Student: The target is a DUF86 domain-containing protein from Bacillota: MIEMIKKELDILEKYTEILSVAYTYDEEAFIHEPLIYGGAERFIILGLKSIVDVCRMVIDYCNFKRTDDYREMIRTLEYKKVYPSWLSESLVKNIKYIFTLKYDYLKYMNKKELYTLLEEIIRDFRHFKKYVLEYIV

The starting nanobody, numbered sequentially along its chain, is: QVQLVESGGGLVQAGGSLRLSCAASGFTVSSYALAWYRQAPGKEREWVAAISRTGSLIKYADSVKGRFTISRDNAKNTVYLQMNSLKPEDTAVYYCYVNIGGEYWGQGTQVTVSA

Tutor: Every structure and outcome here is computed, so the rankings reflect predicted interface scores, not measured affinities.

Student: What happens with A33S, in the binder's CDR1?

Tutor: It is a large predicted loss. A33 rests against target S20, whereas the serine candidate cannot be placed on the target with confidence. Serine adds only a hydroxyl, which suggests little room there or no suitable partner for a polar group.

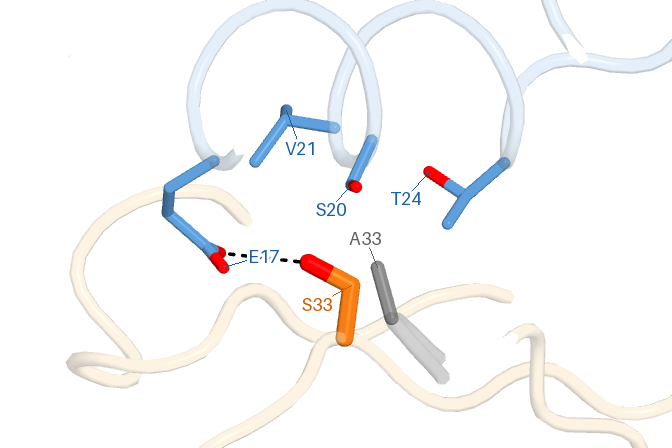
A33S is shown with the old side chain gray, the new one orange, and target E17, S20, V21 and T24 blue. Each close-up shows one of several predicted models, with close polar atoms joined by dashes; some don't hold up in repeat predictions, and the text doesn't count them.

Student: What about S52N, in CDR2?

Tutor: That candidate ranks far lower. S52 sits against target E17 and hydrogen bonds to it, but asparagine yields no reliable complex. Its amide can also donate hydrogen bonds, so the difficulty may be its greater length.

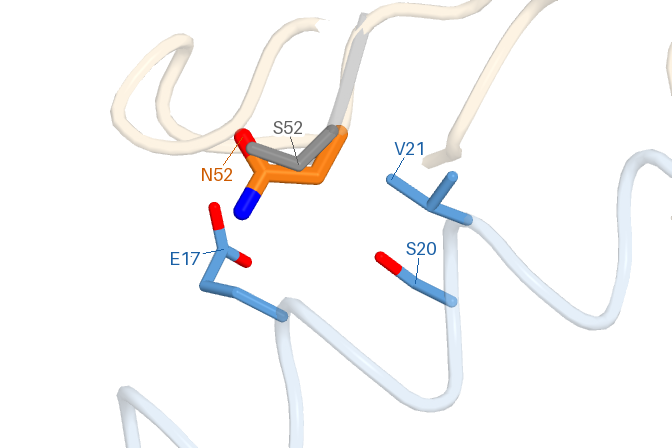
S52N is overlaid on the parent pose near target E17, S20 and V21.

Student: And Y97W, in CDR3?

Tutor: It is predicted to be strongly damaging. Y97 lies against target T24, Y25 and D26 and hydrogen bonds to target Y115. With tryptophan the binding mode is uncertain, perhaps because the ring system is wider and lacks the hydroxyl.

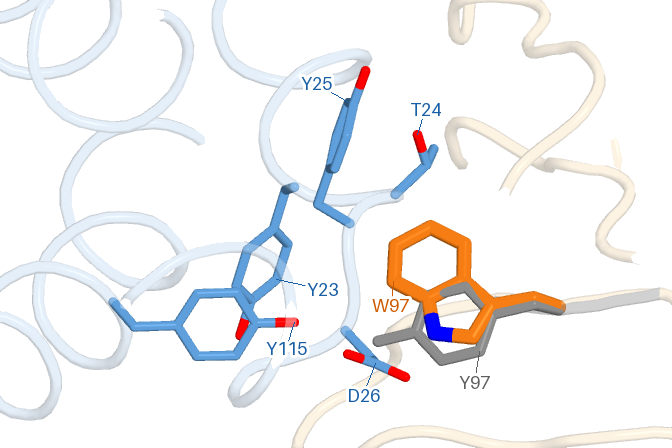
Y97W is overlaid on the parent pose beside target T24, Y25, D26 and Y115.

Student: How does S31R fare in CDR1?

Tutor: It is far inferior by the score. S31 only grazes target R126, and the arginine candidate has no dependable placement. Bringing two long, positively charged side chains together is a plausible cause.

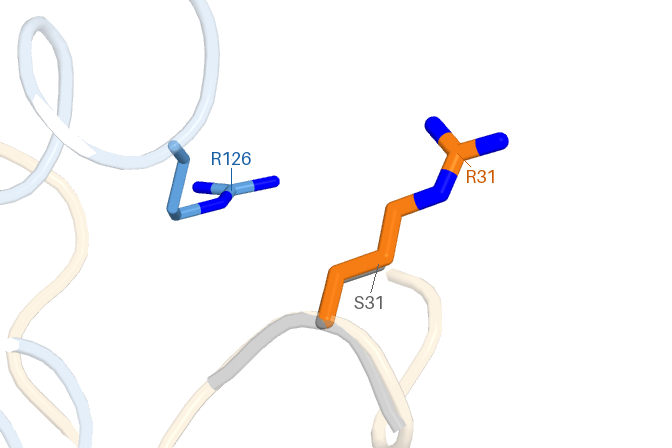
S31R is superimposed on the parent pose next to target R126.

Student: Suppose A50L and S52Y come together in CDR2?

Tutor: The pair brings a large predicted loss. A50 touches target T24 and S52 bonds to target E17, but no convincing complex emerges once both are enlarged. Crowding seems likely, though neither mutation can be blamed individually.

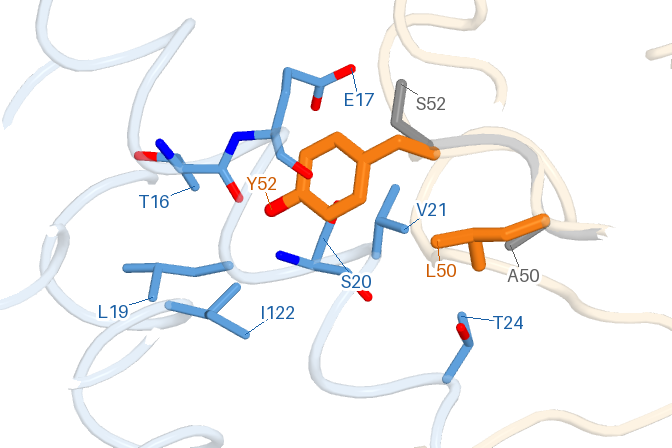
A50L and S52Y are overlaid on the parent pose near target E17, S20, V21 and T24.

Student: What does the charge reversal R53E do in CDR2?

Tutor: It ranks higher and becomes the parent sequence. R53 forms salt bridges with target E13 and E17, but presses against the positive target R126. Glutamate instead makes a salt bridge with R126 and a hydrogen bond to target S20, while the backbone of binder S31 gains a bond to R126. That apparently outweighs placing a negative charge near E17 and losing two backbone hydrogen bonds, from binder T54 to target E17 and from binder G101 to target E119.

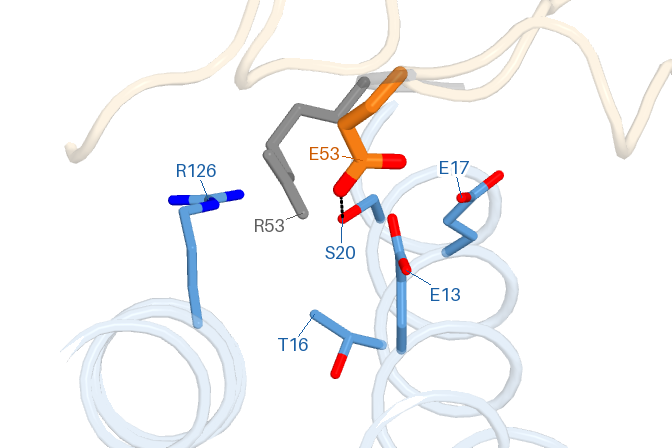
R53E is shown among target E13, E17, S20 and R126.

Student: What about L34M in CDR1 with L57N in CDR2?

Tutor: Together they are predicted to be highly deleterious. L34 hardly reaches target T24, while L57 covers target I18 and V21. The candidate has no trustworthy pose. A polar amide may suit that hydrophobic patch poorly, but methionine could also disturb the nanobody's own packing.

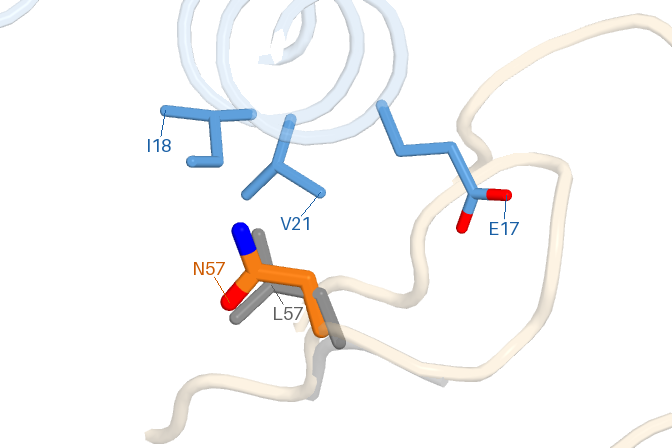
L57N is overlaid on the parent pose by target E17, I18 and V21.

Student: How does Y97D compare?

Tutor: It ranks far below the parent sequence, where Y97 leans on target T24. Aspartate leaves the complex unresolved. It removes the aromatic surface and puts a negative charge near target D26, and either could be responsible.

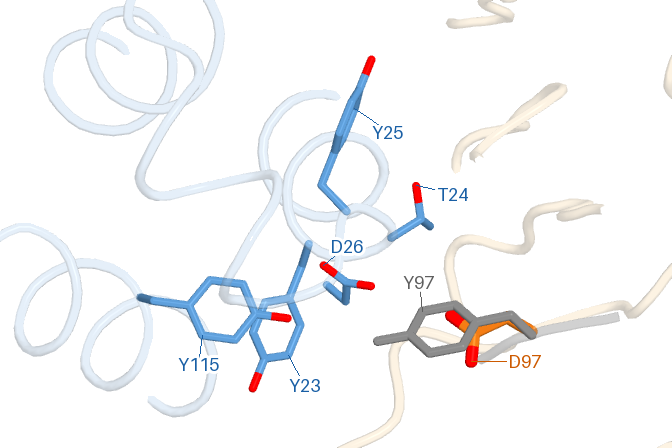
Y97D is superimposed on the parent pose near target T24, D26 and Y115.

Student: And Y32K in CDR1 combined with L57H?

Tutor: The combination is predicted to be neutral and is not carried forward. Y32 has no consistent target contact, and lysine merely brushes target E119. H57 keeps leucine's contacts with target I18 and V21 and adds target E17, so a somewhat polar ring seems acceptable there.

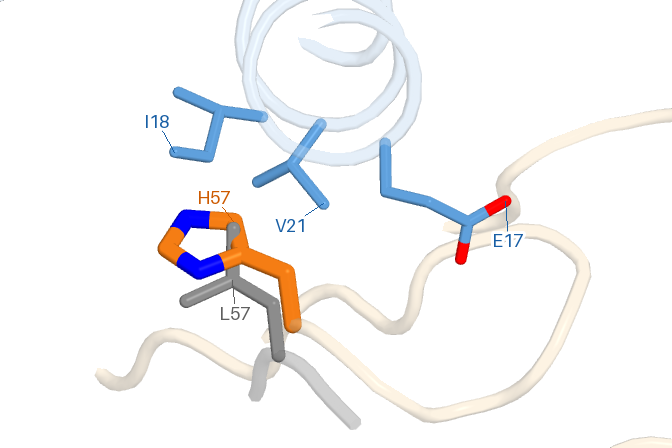
L57H is shown with target E17, I18 and V21.

Student: What comes of L57A?

Tutor: It is predicted to be tolerated, ranking about level, and the parent sequence stays. Alanine touches target E17 and I18, but both it and binder K59 lose contact with target V21. The backbone bonds from binder T54 and G101 return, which may compensate.

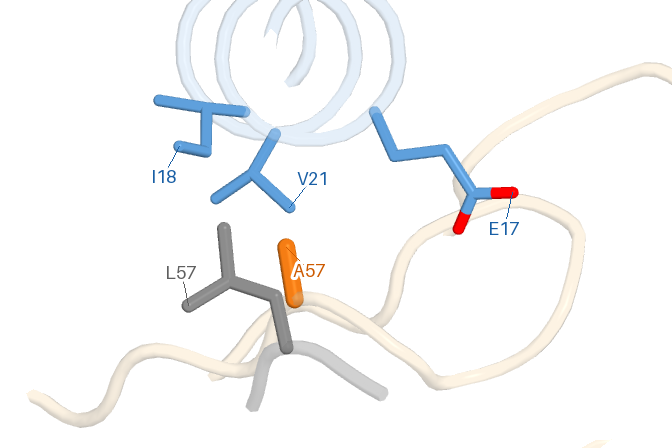
L57A appears beside target E17, I18 and V21.

Student: What about N99I, in CDR3?

Tutor: The predicted loss is large. N99 nestles against target Y23 and hydrogen bonds to target Y115, while isoleucine gives no credible pose. The branched hydrocarbon cannot make that bond, suggesting that the amide matters beside these tyrosines.

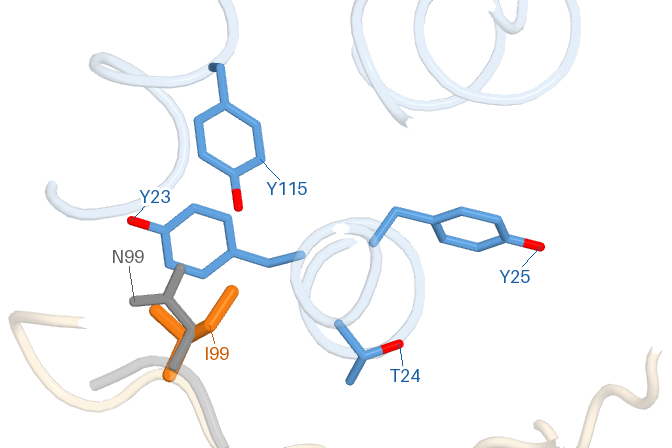
N99I is overlaid on the parent pose near target Y23 and Y115.

Student: How does E53H do?

Tutor: It is inferior by the score. Histidine hydrogen bonds to target E13 and R126 and touches target E17 and R126, but gives up glutamate's salt bridge and its bond to target S20. A mostly uncharged ring of this size apparently does not repay those losses.

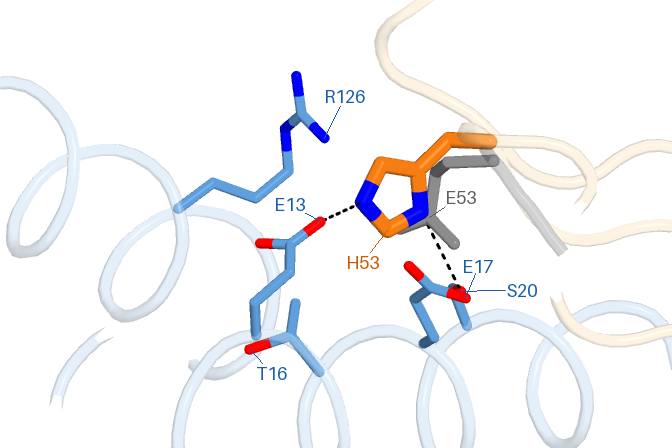
E53H is shown amid target E13, E17, S20 and R126.

Student: And L57Y?

Tutor: This is a predicted gain, so the parent sequence now carries R53E and L57Y. Like leucine, tyrosine covers target I18 and V21. Binder T54 regains its backbone bond to target E17, while binder K59 loses contact with V21. A broad ring may fit the patch better, although the contacts alone do not establish why.

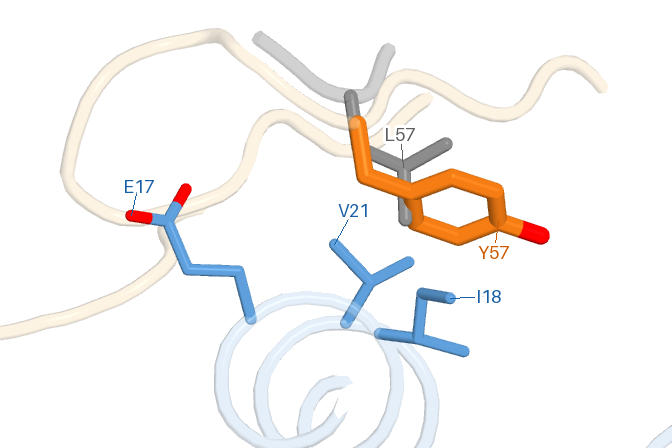
L57Y is shown against target E17, I18 and V21.

Student: What happens with Y57F?

Tutor: It ranks about the same, and Y57 is retained. Phenylalanine meets target I18 and V21 just as tyrosine does, implying that the ring does the work and the hydroxyl adds little.

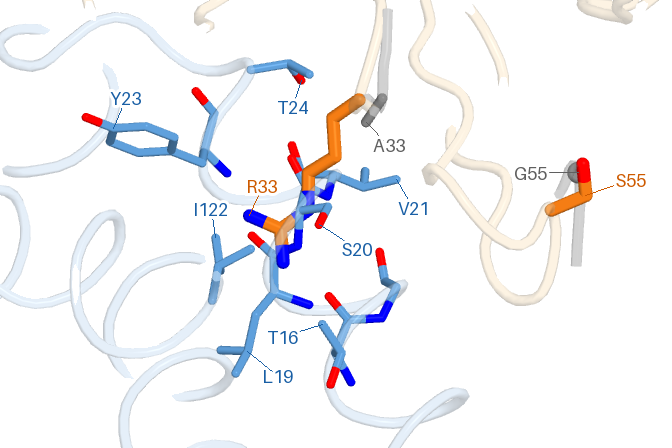
Y57F appears with target E17, I18 and V21.

Student: How about A33R together with G55S in CDR2?

Tutor: That candidate is far inferior by the score. In the parent sequence, A33 fits against target S20 and V21, and G55 only skims target E17. The candidate cannot be positioned reliably. Arginine may overfill the space, or replacing glycine may strain the loop, and their effects are not separated.

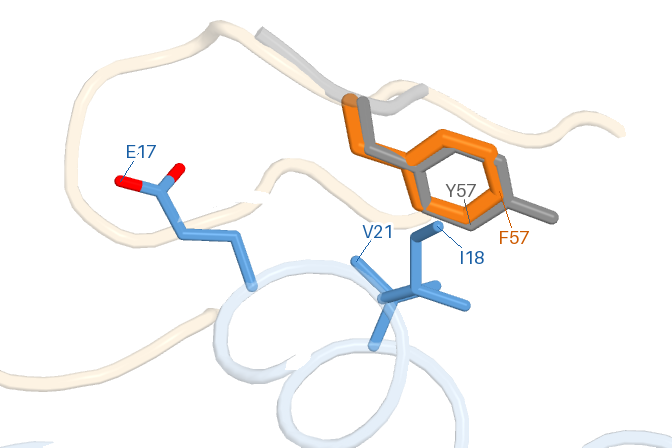
Y57F appears with target E17, I18 and V21.

Student: What do A50S and S52R do together?

Tutor: They are predicted to be severely damaging. The parent's contact from A50 to target T24 and bond from S52 to target E17 give way to an uncertain pose. Arginine could in principle pair with E17, yet every candidate that enlarges position 52 ranks far lower. That suggests a size limit, though A50S may contribute.

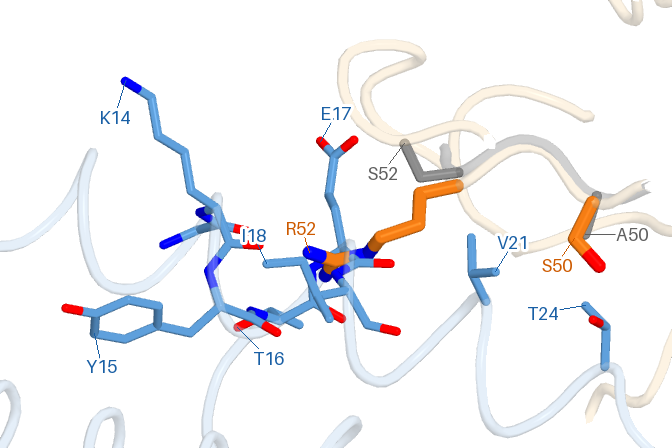
A50S and S52R are overlaid on the parent pose near target E17, V21 and T24.

Student: And G55N with N99F?

Tutor: This pair ranks much lower too. G55 scarcely meets target E17, whereas N99 touches target Y23 and bonds to target Y115. No well-defined complex is predicted after the mutations. Losing the amide would fit the N99I result, but an effect of G55N cannot be excluded.

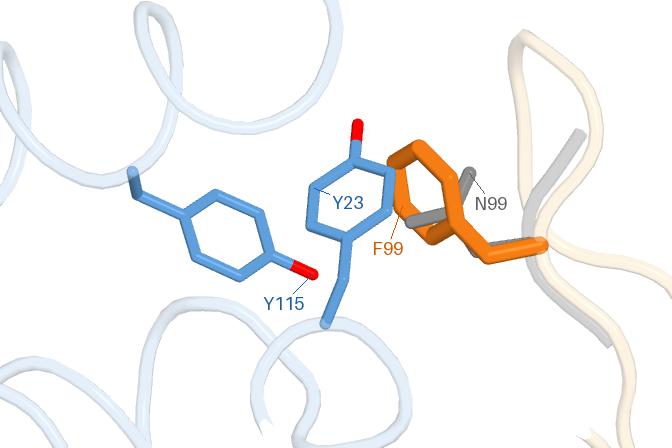
N99F is superimposed on the parent pose beside target Y23 and Y115.

Student: What about E53Y with I100L in CDR3?

Tutor: The pair is predicted to be beneficial, and both are kept. Y53 trades glutamate's salt bridge and its bond to target S20 for packing across target T16, E17, S20 and R126, and its backbone bonds to E17. I100 has no consistent target contact, and leucine just reaches target E119. Binder Y57 gains contact with E17, while binder S56 loses its bond to it. Broader packing and relief of repulsion near E17 may explain the gain, but neither mutation is seen alone.

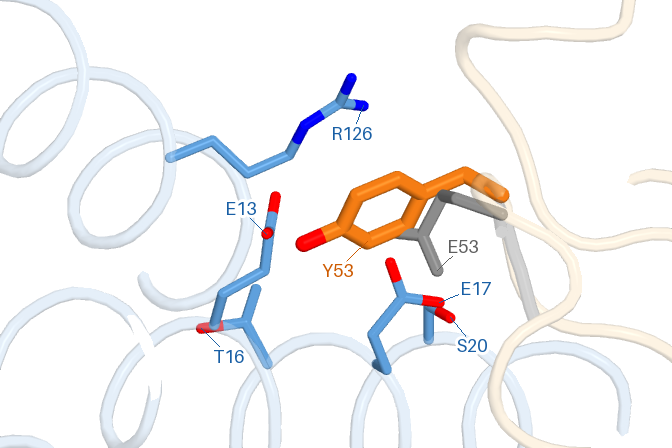
E53Y is shown with target T16, E17, S20 and R126.

Student: Which design is best overall?

Tutor: The one carrying R53Y, L57Y and I100L relative to the start. It ranks far higher than the starting nanobody and has a confidently predicted interface: QVQLVESGGGLVQAGGSLRLSCAASGFTVSSYALAWYRQAPGKEREWVAAISYTGSYIKYADSVKGRFTISRDNAKNTVYLQMNSLKPEDTAVYYCYVNLGGEYWGQGTQVTVSA

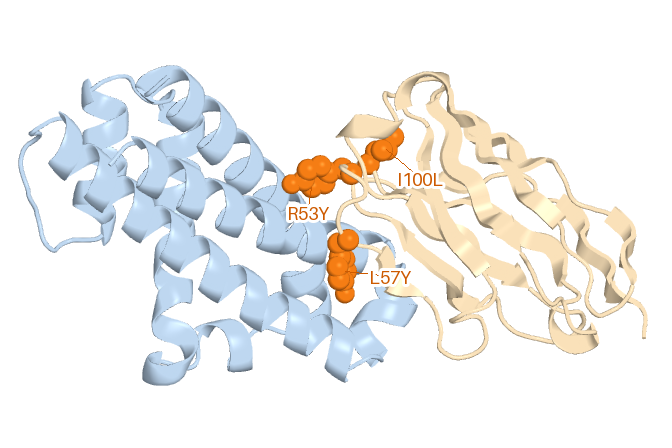
The final complex shows the target in pale blue and the binder in pale orange, with R53Y, L57Y and I100L as orange spheres.

Student: So what does this target want from a binder?

Tutor: The predictions favor small side chains where the binder meets the target helix: A33 against target S20, A50 against target V21 and T24, and S52 bonding to target E17 alongside binder T54. They favor an aromatic ring at binder position 57, over target I18 and V21. Position 53 lies between opposite target charges, E17 and R126, where glutamate outranks arginine and histidine, and tyrosine accompanied by I100L ranks higher still.

They also favor keeping binder Y97 against target T24 and D26, and the amide of binder N99 beside target Y23 and Y115. Framework residues Y37 and W47 hydrogen bond to target T24, though no candidate tests them. The changes to avoid, by these predictions, are added bulk at binder positions 33, 50 and 52, arginine at 31, tryptophan or aspartate at 97, and hydrophobic replacements at 99.